Mutating a nanobody against a DUF4440 domain-containing protein

The target was a DUF4440 domain-containing protein.

Target sequence: MTDDERAIRQLIDTWLDASKAGDTETVLSLMTDDVIFMVPGQKPFGKAAFMAASAGQKNIAIDGNSEILELQVLGDWAFLRSRLAISITPKDGSAPPMHLAGNTMTILRKEADGRWLLARDANLLVPQPAQHAQTPQTPQM

Starting nanobody sequence: QLQLVESGGGLVQAGGSMRLSCAASRNIGAYEVGWHRQAPGKQRELVAKILGRATDYADSVKGRFTISRDNTKNTVYLQMNSLKVEDTAVYYCAATIPLYLLTYWGQGTQVTVSS

In silico complex, binder last:
Amino acid sequence: MTDDERAIRQLIDTWLDASKAGDTETVLSLMTDDVIFMVPGQKPFGKAAFMAASAGQKNIAIDGNSEILELQVLGDWAFLRSRLAISITPKDGSAPPMHLAGNTMTILRKEADGRWLLARDANLLVPQPAQHAQTPQTPQM
Amino acid sequence: QLQLVESGGGLVQAGGSMRLSCAASRNIGAYEVGWHRQAPGKQRELVAKILGRATDYADSVKGRFTISRDNTKNTVYLQMNSLKVEDTAVYYCAATIPLYLLTYWGQGTQVTVSS
């Protein structure tokens, strides 16, 4: 494993741990100033909008796991694809956990000081259907 | 797929009141739900949002608008009091998955405040 690959894997671990802890300052420090996030249902948004949206995250509990499926380092750029599965639960007990899973695609850039930062992120997570026992891996028709 | 249907819009005199409803096709208790508005020629702006019991408002509506939710009915409300002509807009309900910002939108309801 190269030093660049190790640094990127550590960035992802830090991002996940900080997200679970509600540590928005750490998460913001892991992205470029010109970062772009893309999610279904809204226009692409940047760091300022991410910061504004994170204010409500103190009111939710987050748990989950991430698995890097593909990572390629190309000079000062890298891309990675991850499978993410999380649960989101309001801390005030007003609703049961909501489960989400899917892939993310992330572009990273090595800055002039040698740090890797997240530059672009596309999020393809979707809520999971509620019926756990009757959703087989093979089609039933 | 989550579906959102707004209702309660219409014509109202300045200084009047109106309540908007956003009915969801399934439980939205873990979603951050917001009301947005778009006046002609302007960008859509957030008016109010709620996650769990926590609320937040745009400065232009604080003290006049109240967002609330009834999770047993999968419904979010916007109570609008002391309405001004500047509040005239199409009002949209949006439900967002907080961490990953996946957003579902309603079709919108027109609110017109006449002087």

All structures and mutation effects described here were computed, and none was measured in an experiment.

Round 1. L102V, in the binder's CDR3 loop (numbered sequentially along the chain), was expected to make little difference. Leucine had rested against target P40, whereas the shorter valine lay against neighbouring V39. One small hydrophobic contact seemed to substitute for another, and the starting sequence remained the working design.

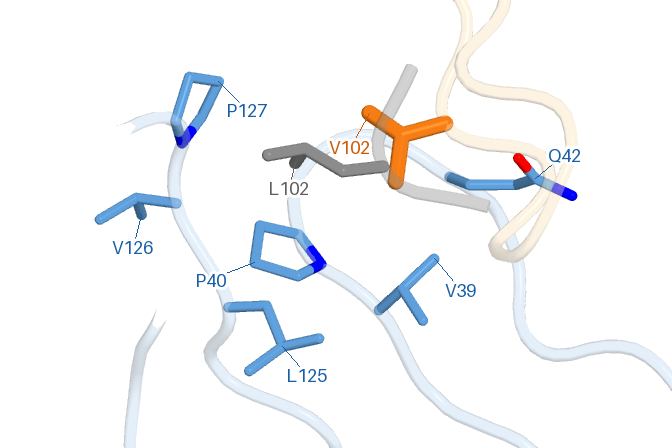
L102V is shown with the old side chain in gray, the new one in orange, and target residues including V39, P40 and L125 in blue. Here and below, any dashes link polar atoms that lie close in one sampled model; the text goes by what most predictions agree on, which may be fewer bonds.

Round 2. The paired CDR3 mutations I97V and T103I were expected to neither help nor hurt. Binder residue 97 left target M98, L100 and P127 for I88, while binder residue 103 lost its hydrogen bond to target Q42 and only grazed the surface. The nanobody shifted and made new contacts with target S19, F50 and N59, which may have offset the losses. Neither mutation was kept.

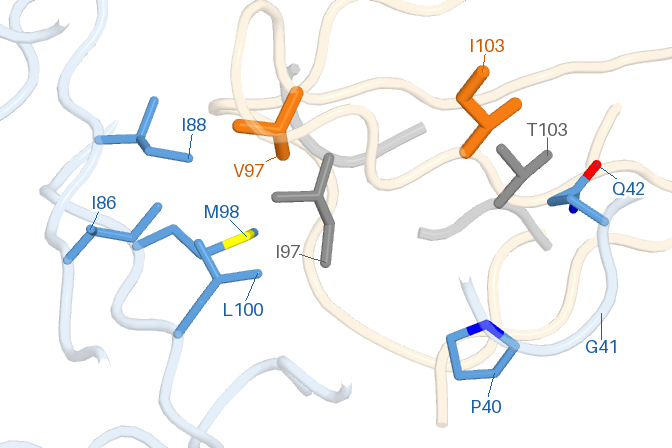
I97V and T103I are shown with target residues including Q42, I88, M98 and L100.

Round 3. L101F, also in CDR3, left predicted binding about where it was. Leucine had packed against target F45 and A53, while phenylalanine instead used its backbone to hydrogen bond with target Q42. Such a bond needs no aromatic ring, so the extra bulk offered no evident advantage, and leucine stayed.

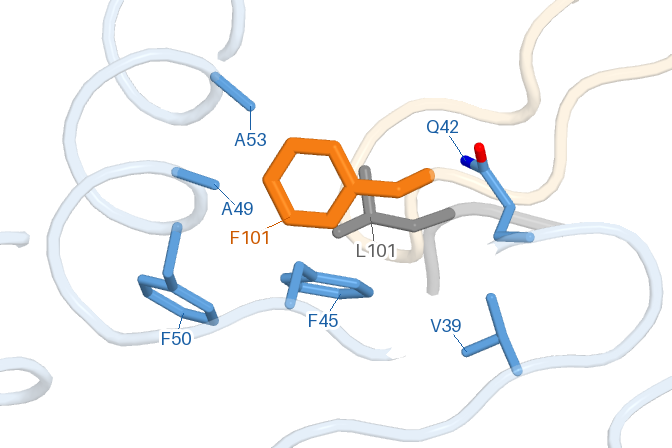
L101F is shown beside target Q42, F45 and A53.

Round 4. A30W, in CDR1, was expected to hurt greatly. Alanine had fitted against target P90 and M98, but with tryptophan the nanobody could not be placed reliably on the target. The large ring system may have been too much for that space, although there were no trustworthy contacts to confirm this. The mutation was dropped.

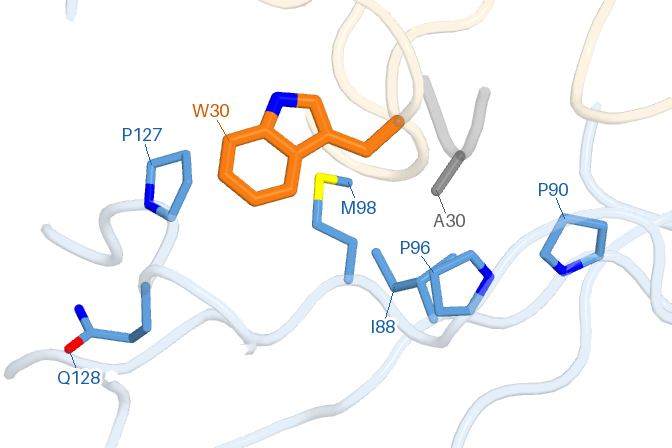
A30W is shown among target I88, P90, P96 and M98.

Round 5. L99Y, in CDR3, was expected to help. Leucine had touched target Q57 and I62. Tyrosine kept the I62 contact, reached target S19 and I86, and formed hydrogen bonds to S19 through its side chain and to Q57 through its backbone. Next door, binder Y100 gained a contact with target L100. The ring probably filled this largely hydrophobic site more completely, and Y99 entered the working design.

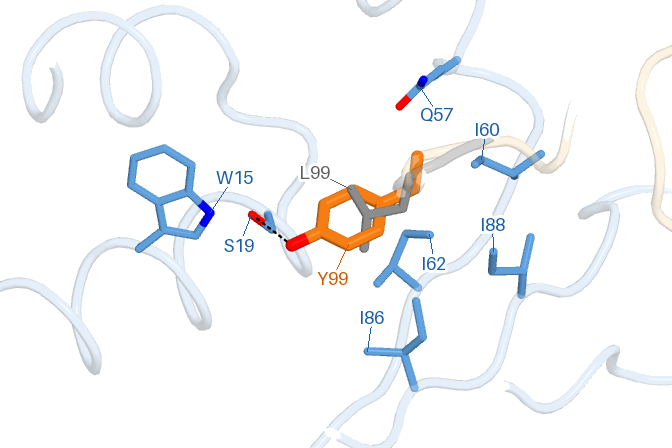
L99Y is shown with target S19, Q57, I62 and I86.

Round 6. The CDR3 mutation P98F was expected to hurt. Proline had sat against target I60 and I88, whereas phenylalanine lay against target A53, G56 and Q57, with a backbone hydrogen bond to Q57. Meanwhile, binder Y100 lost its hydrogen bonds to the backbone of target N123 and L125. Proline restricts how a chain can bend, so removing it may have disturbed the neighbouring part of the loop. It was retained.

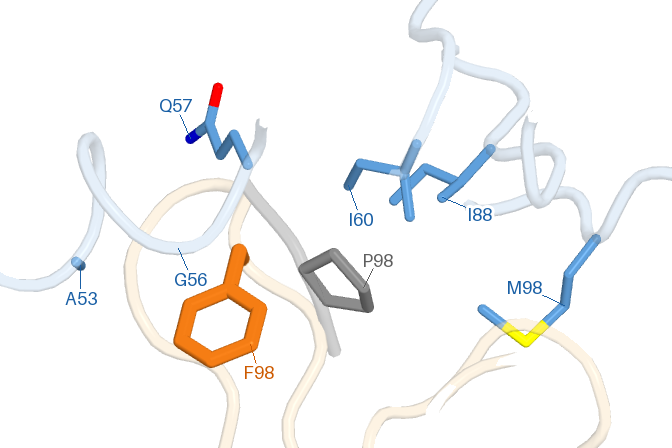
P98F is shown with target A53, G56, Q57, I60 and I88.

Round 7. P98N put a small polar residue at the same position and was expected to hurt. Asparagine also left target I60 and I88, touching G56 and making a backbone hydrogen bond to Q57, while binder Y100 lost its packing against target V39 and L100. Similar results from such different side chains suggested that the loss of proline was the shared problem. The working design was unchanged.

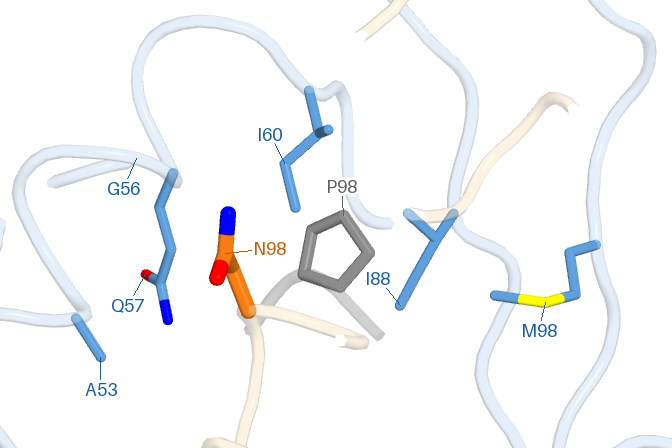
P98N is shown with target G56, Q57, I60 and I88.

Round 8. For A30V in CDR1, no appreciable effect was expected. Valine preserved alanine's contacts with target P90 and M98 and added one with I88. Taken with the tryptophan result, this suggested room for a little more bulk but no reward for it. Alanine stayed.

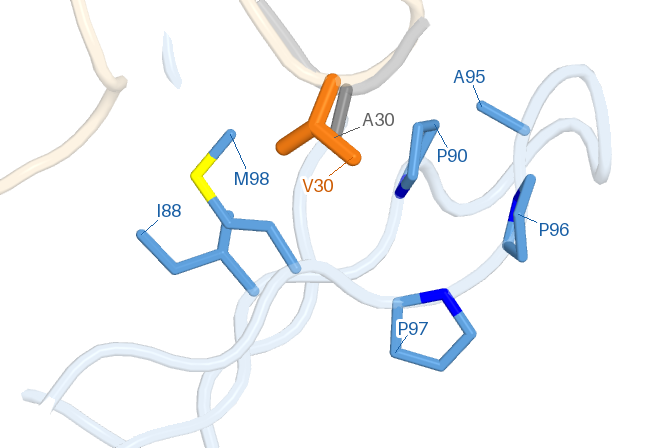
A30V is shown beside target I88, P90 and M98.

Round 9. A54R, in CDR2, was expected to be roughly neutral. Alanine had scarcely reached target N59, and the longer arginine packed against it. Arginine formed no salt bridge or hydrogen bond there, and a flexible side chain leaning on a polar loop residue probably contributed little. It was not carried forward.

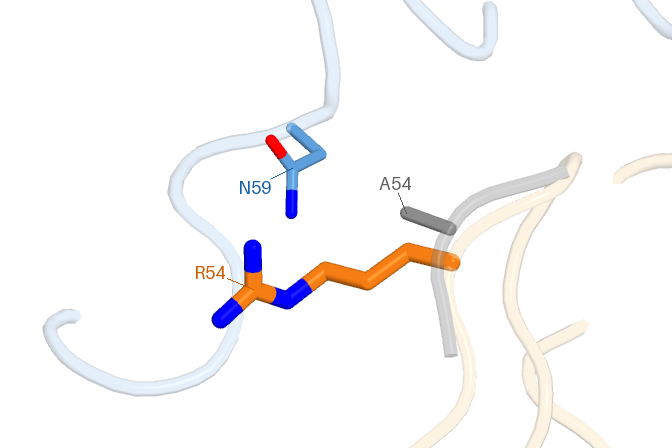
A54R is shown next to target N59.

Round 10. Y99F removed a hydroxyl group from CDR3 and was expected to change little. The hydrogen bond to target S19 disappeared, but packing against target S19, I62 and I86 survived, as did the backbone bond to Q57. Because these two residues differ only by the hydroxyl, the comparison pointed to the ring as the source of the gain in round 5. The working design kept tyrosine.

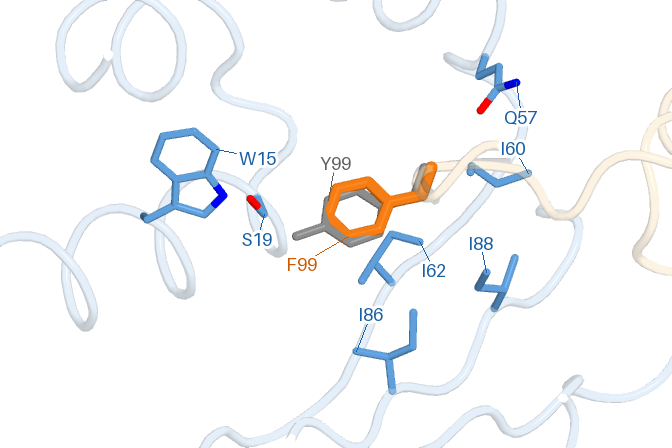
Y99F is shown with target S19, Q57, I62 and I86.

Round 11. P98K, in CDR3, was expected to hurt severely. Proline's fit against target I60 and I88 gave way to a complex with no dependable arrangement. Lysine may have combined the cost of losing proline with that of bringing a charge near two hydrophobic side chains, and it was discarded.

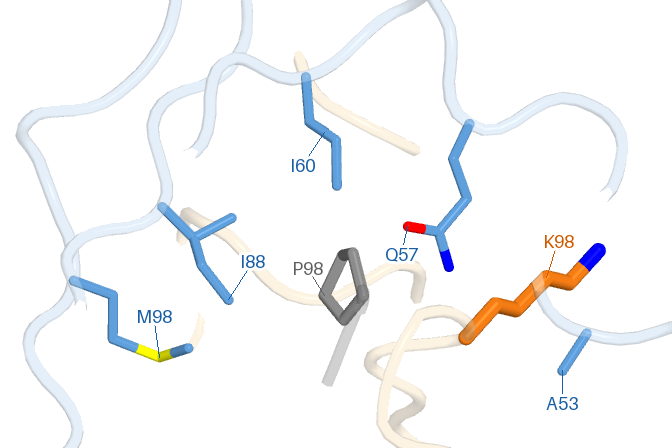
P98K is shown with target Q57, I60 and I88.

Round 12. Together, I97L and L101D in CDR3 were expected to hurt a great deal. Binder I97 had packed against target M98 and L100, and binder L101 against target F45 and A53, but the variant's position on the target was uncertain. A charged aspartate facing a hydrophobic patch was a plausible cause, though its effect could not be separated from that of I97L. Both were dropped.

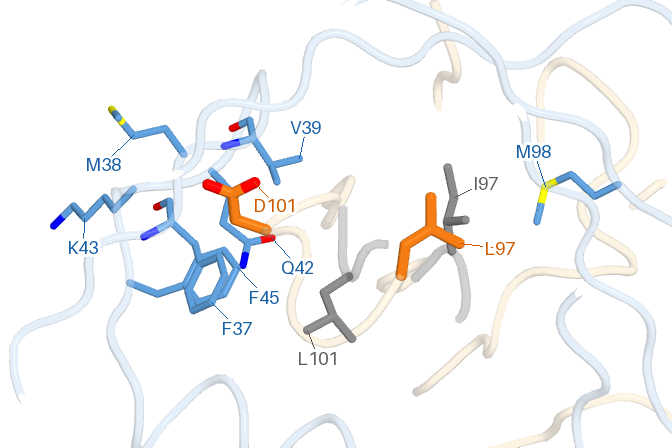
I97L and L101D are shown laid onto the earlier design's pose, with target V39, Q42, F45 and M98.

Round 13. In CDR2, L51Y was expected to help. Leucine had touched target I60, whereas tyrosine reached target P90 and A95. Binder A30, I97 and Y99 gained contacts with target P96, P127 and I88, respectively. In exchange, binder R53 lost its salt bridge and a backbone hydrogen bond to target D92, and binder P98 drew away from target I60. Aromatic rings often pack well against proline, and the added packing apparently outweighed the losses. Y51 joined Y99 in the working design.

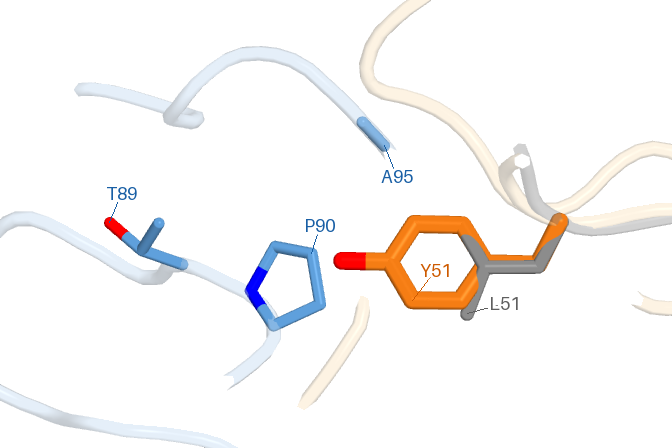
L51Y is shown with the old binder laid onto the new pose, beside target T89, P90 and A95.

Round 14. P98L, in CDR3, was expected to hurt. Proline by now only brushed target I60 and I88, while leucine packed against I60 and binder L101 gained a contact with target A53. These contacts did not explain the result. An effect of proline on loop shape would fit all the replacements tried here, and P98 stayed.

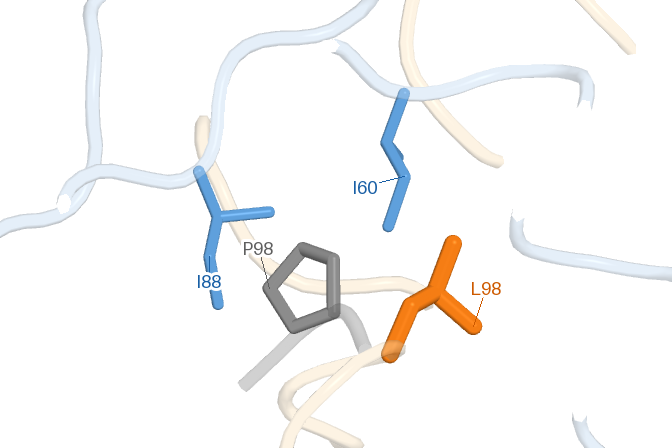
P98L is shown beside target I60 and I88.

Round 15. Y100N and L102Q, made together in CDR3, were expected to help greatly. Tyrosine had hydrogen bonded to the backbone of target N123 and L125. The smaller asparagine gave up target P40 and L100 but still packed against V39, N123 and L125, and it hydrogen bonded to N123. Glutamine kept leucine's contact with target P40, added V39, L124 and L125, and took over the bond to the L125 backbone as the nanobody shifted. Amides can both donate and accept hydrogen bonds, which may suit this target strand. Neither mutation could be credited alone, and both entered the working design.

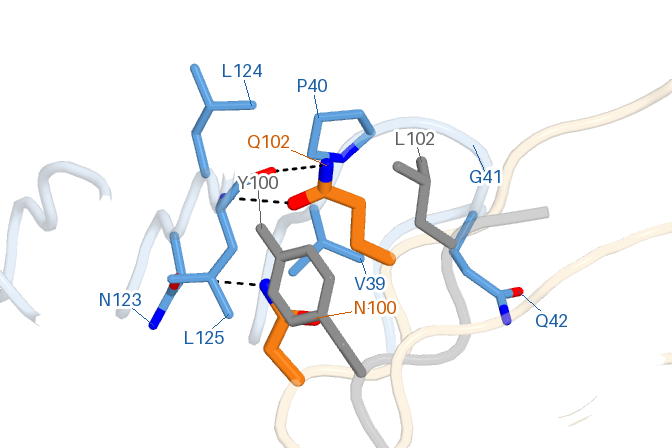
Y100N and L102Q are shown with target V39, P40, N123, L124 and L125.

Round 16. The CDR3 mutation T103L was expected to hurt badly. Threonine had packed against target G41 and formed hydrogen bonds to Q42 and, backbone to backbone, to P40. With leucine, no reliable complex emerged, so threonine stayed. Isoleucine had been tolerated here alongside I97V in round 2, so any need for a small polar residue may have depended on the surrounding loop, or leucine's different branching may have mattered.

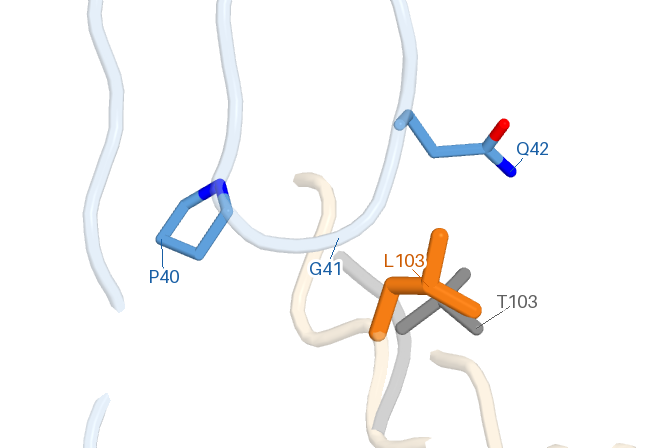
T103L is shown laid onto the earlier design's pose, beside target P40, G41 and Q42.

Round 17. Q102M, in CDR3, was expected to hurt substantially. Methionine retained only the contact with target P40, losing V39, L124 and L125 along with the hydrogen bond to the L125 backbone. A few new contacts elsewhere did not compensate. Since methionine has similar reach but no amide, that bond was probably important once binder Y100 was no longer there to supply it. Glutamine was kept.

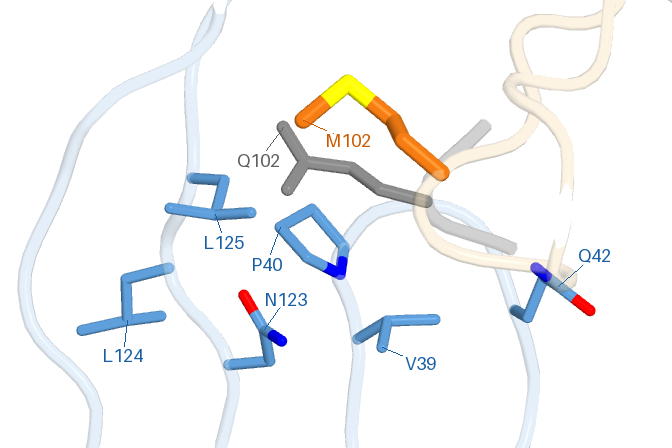
Q102M is shown with target V39, P40, L124 and L125.

The best design overall was the working design from round 15, carrying L51Y, L99Y, Y100N and L102Q. It was predicted to bind far better than the start, and its interface was modelled with confidence.

Final sequence: QLQLVESGGGLVQAGGSMRLSCAASRNIGAYEVGWHRQAPGKQRELVAKIYGRATDYADSVKGRFTISRDNTKNTVYLQMNSLKVEDTAVYYCAATIPYNLQTYWGQGTQVTVSS

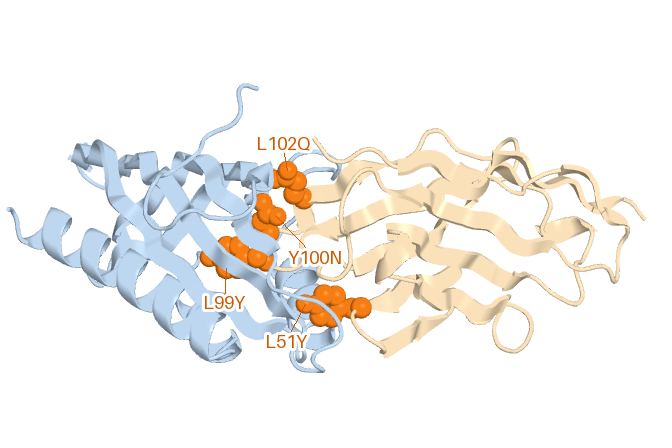
The whole final complex is shown with the target in pale blue, the binder in pale orange, and the side chains that differ from the start as orange spheres.

The predictions favored an interface carried mainly by CDR3, with an aromatic ring at binder position 99 against target I62, L84 and I86, and the binder amides N100 and Q102 hydrogen bonding along the target strand from N123 to L125. Around these, they favored keeping proline at 98, threonine at 103 beside target P40 to Q42, and hydrophobic residues at 97 (facing target L100 and L125) and 101 (facing target F45 and A53). Outside CDR3, they favored tyrosine at 51 and a small residue at 30, both against target P90, while binder R53 paired with target D92 in the final model. They argued against tryptophan at 30, replacing proline 98, combining I97L with L101D, and putting methionine at 102 or leucine at 103 in the final loop.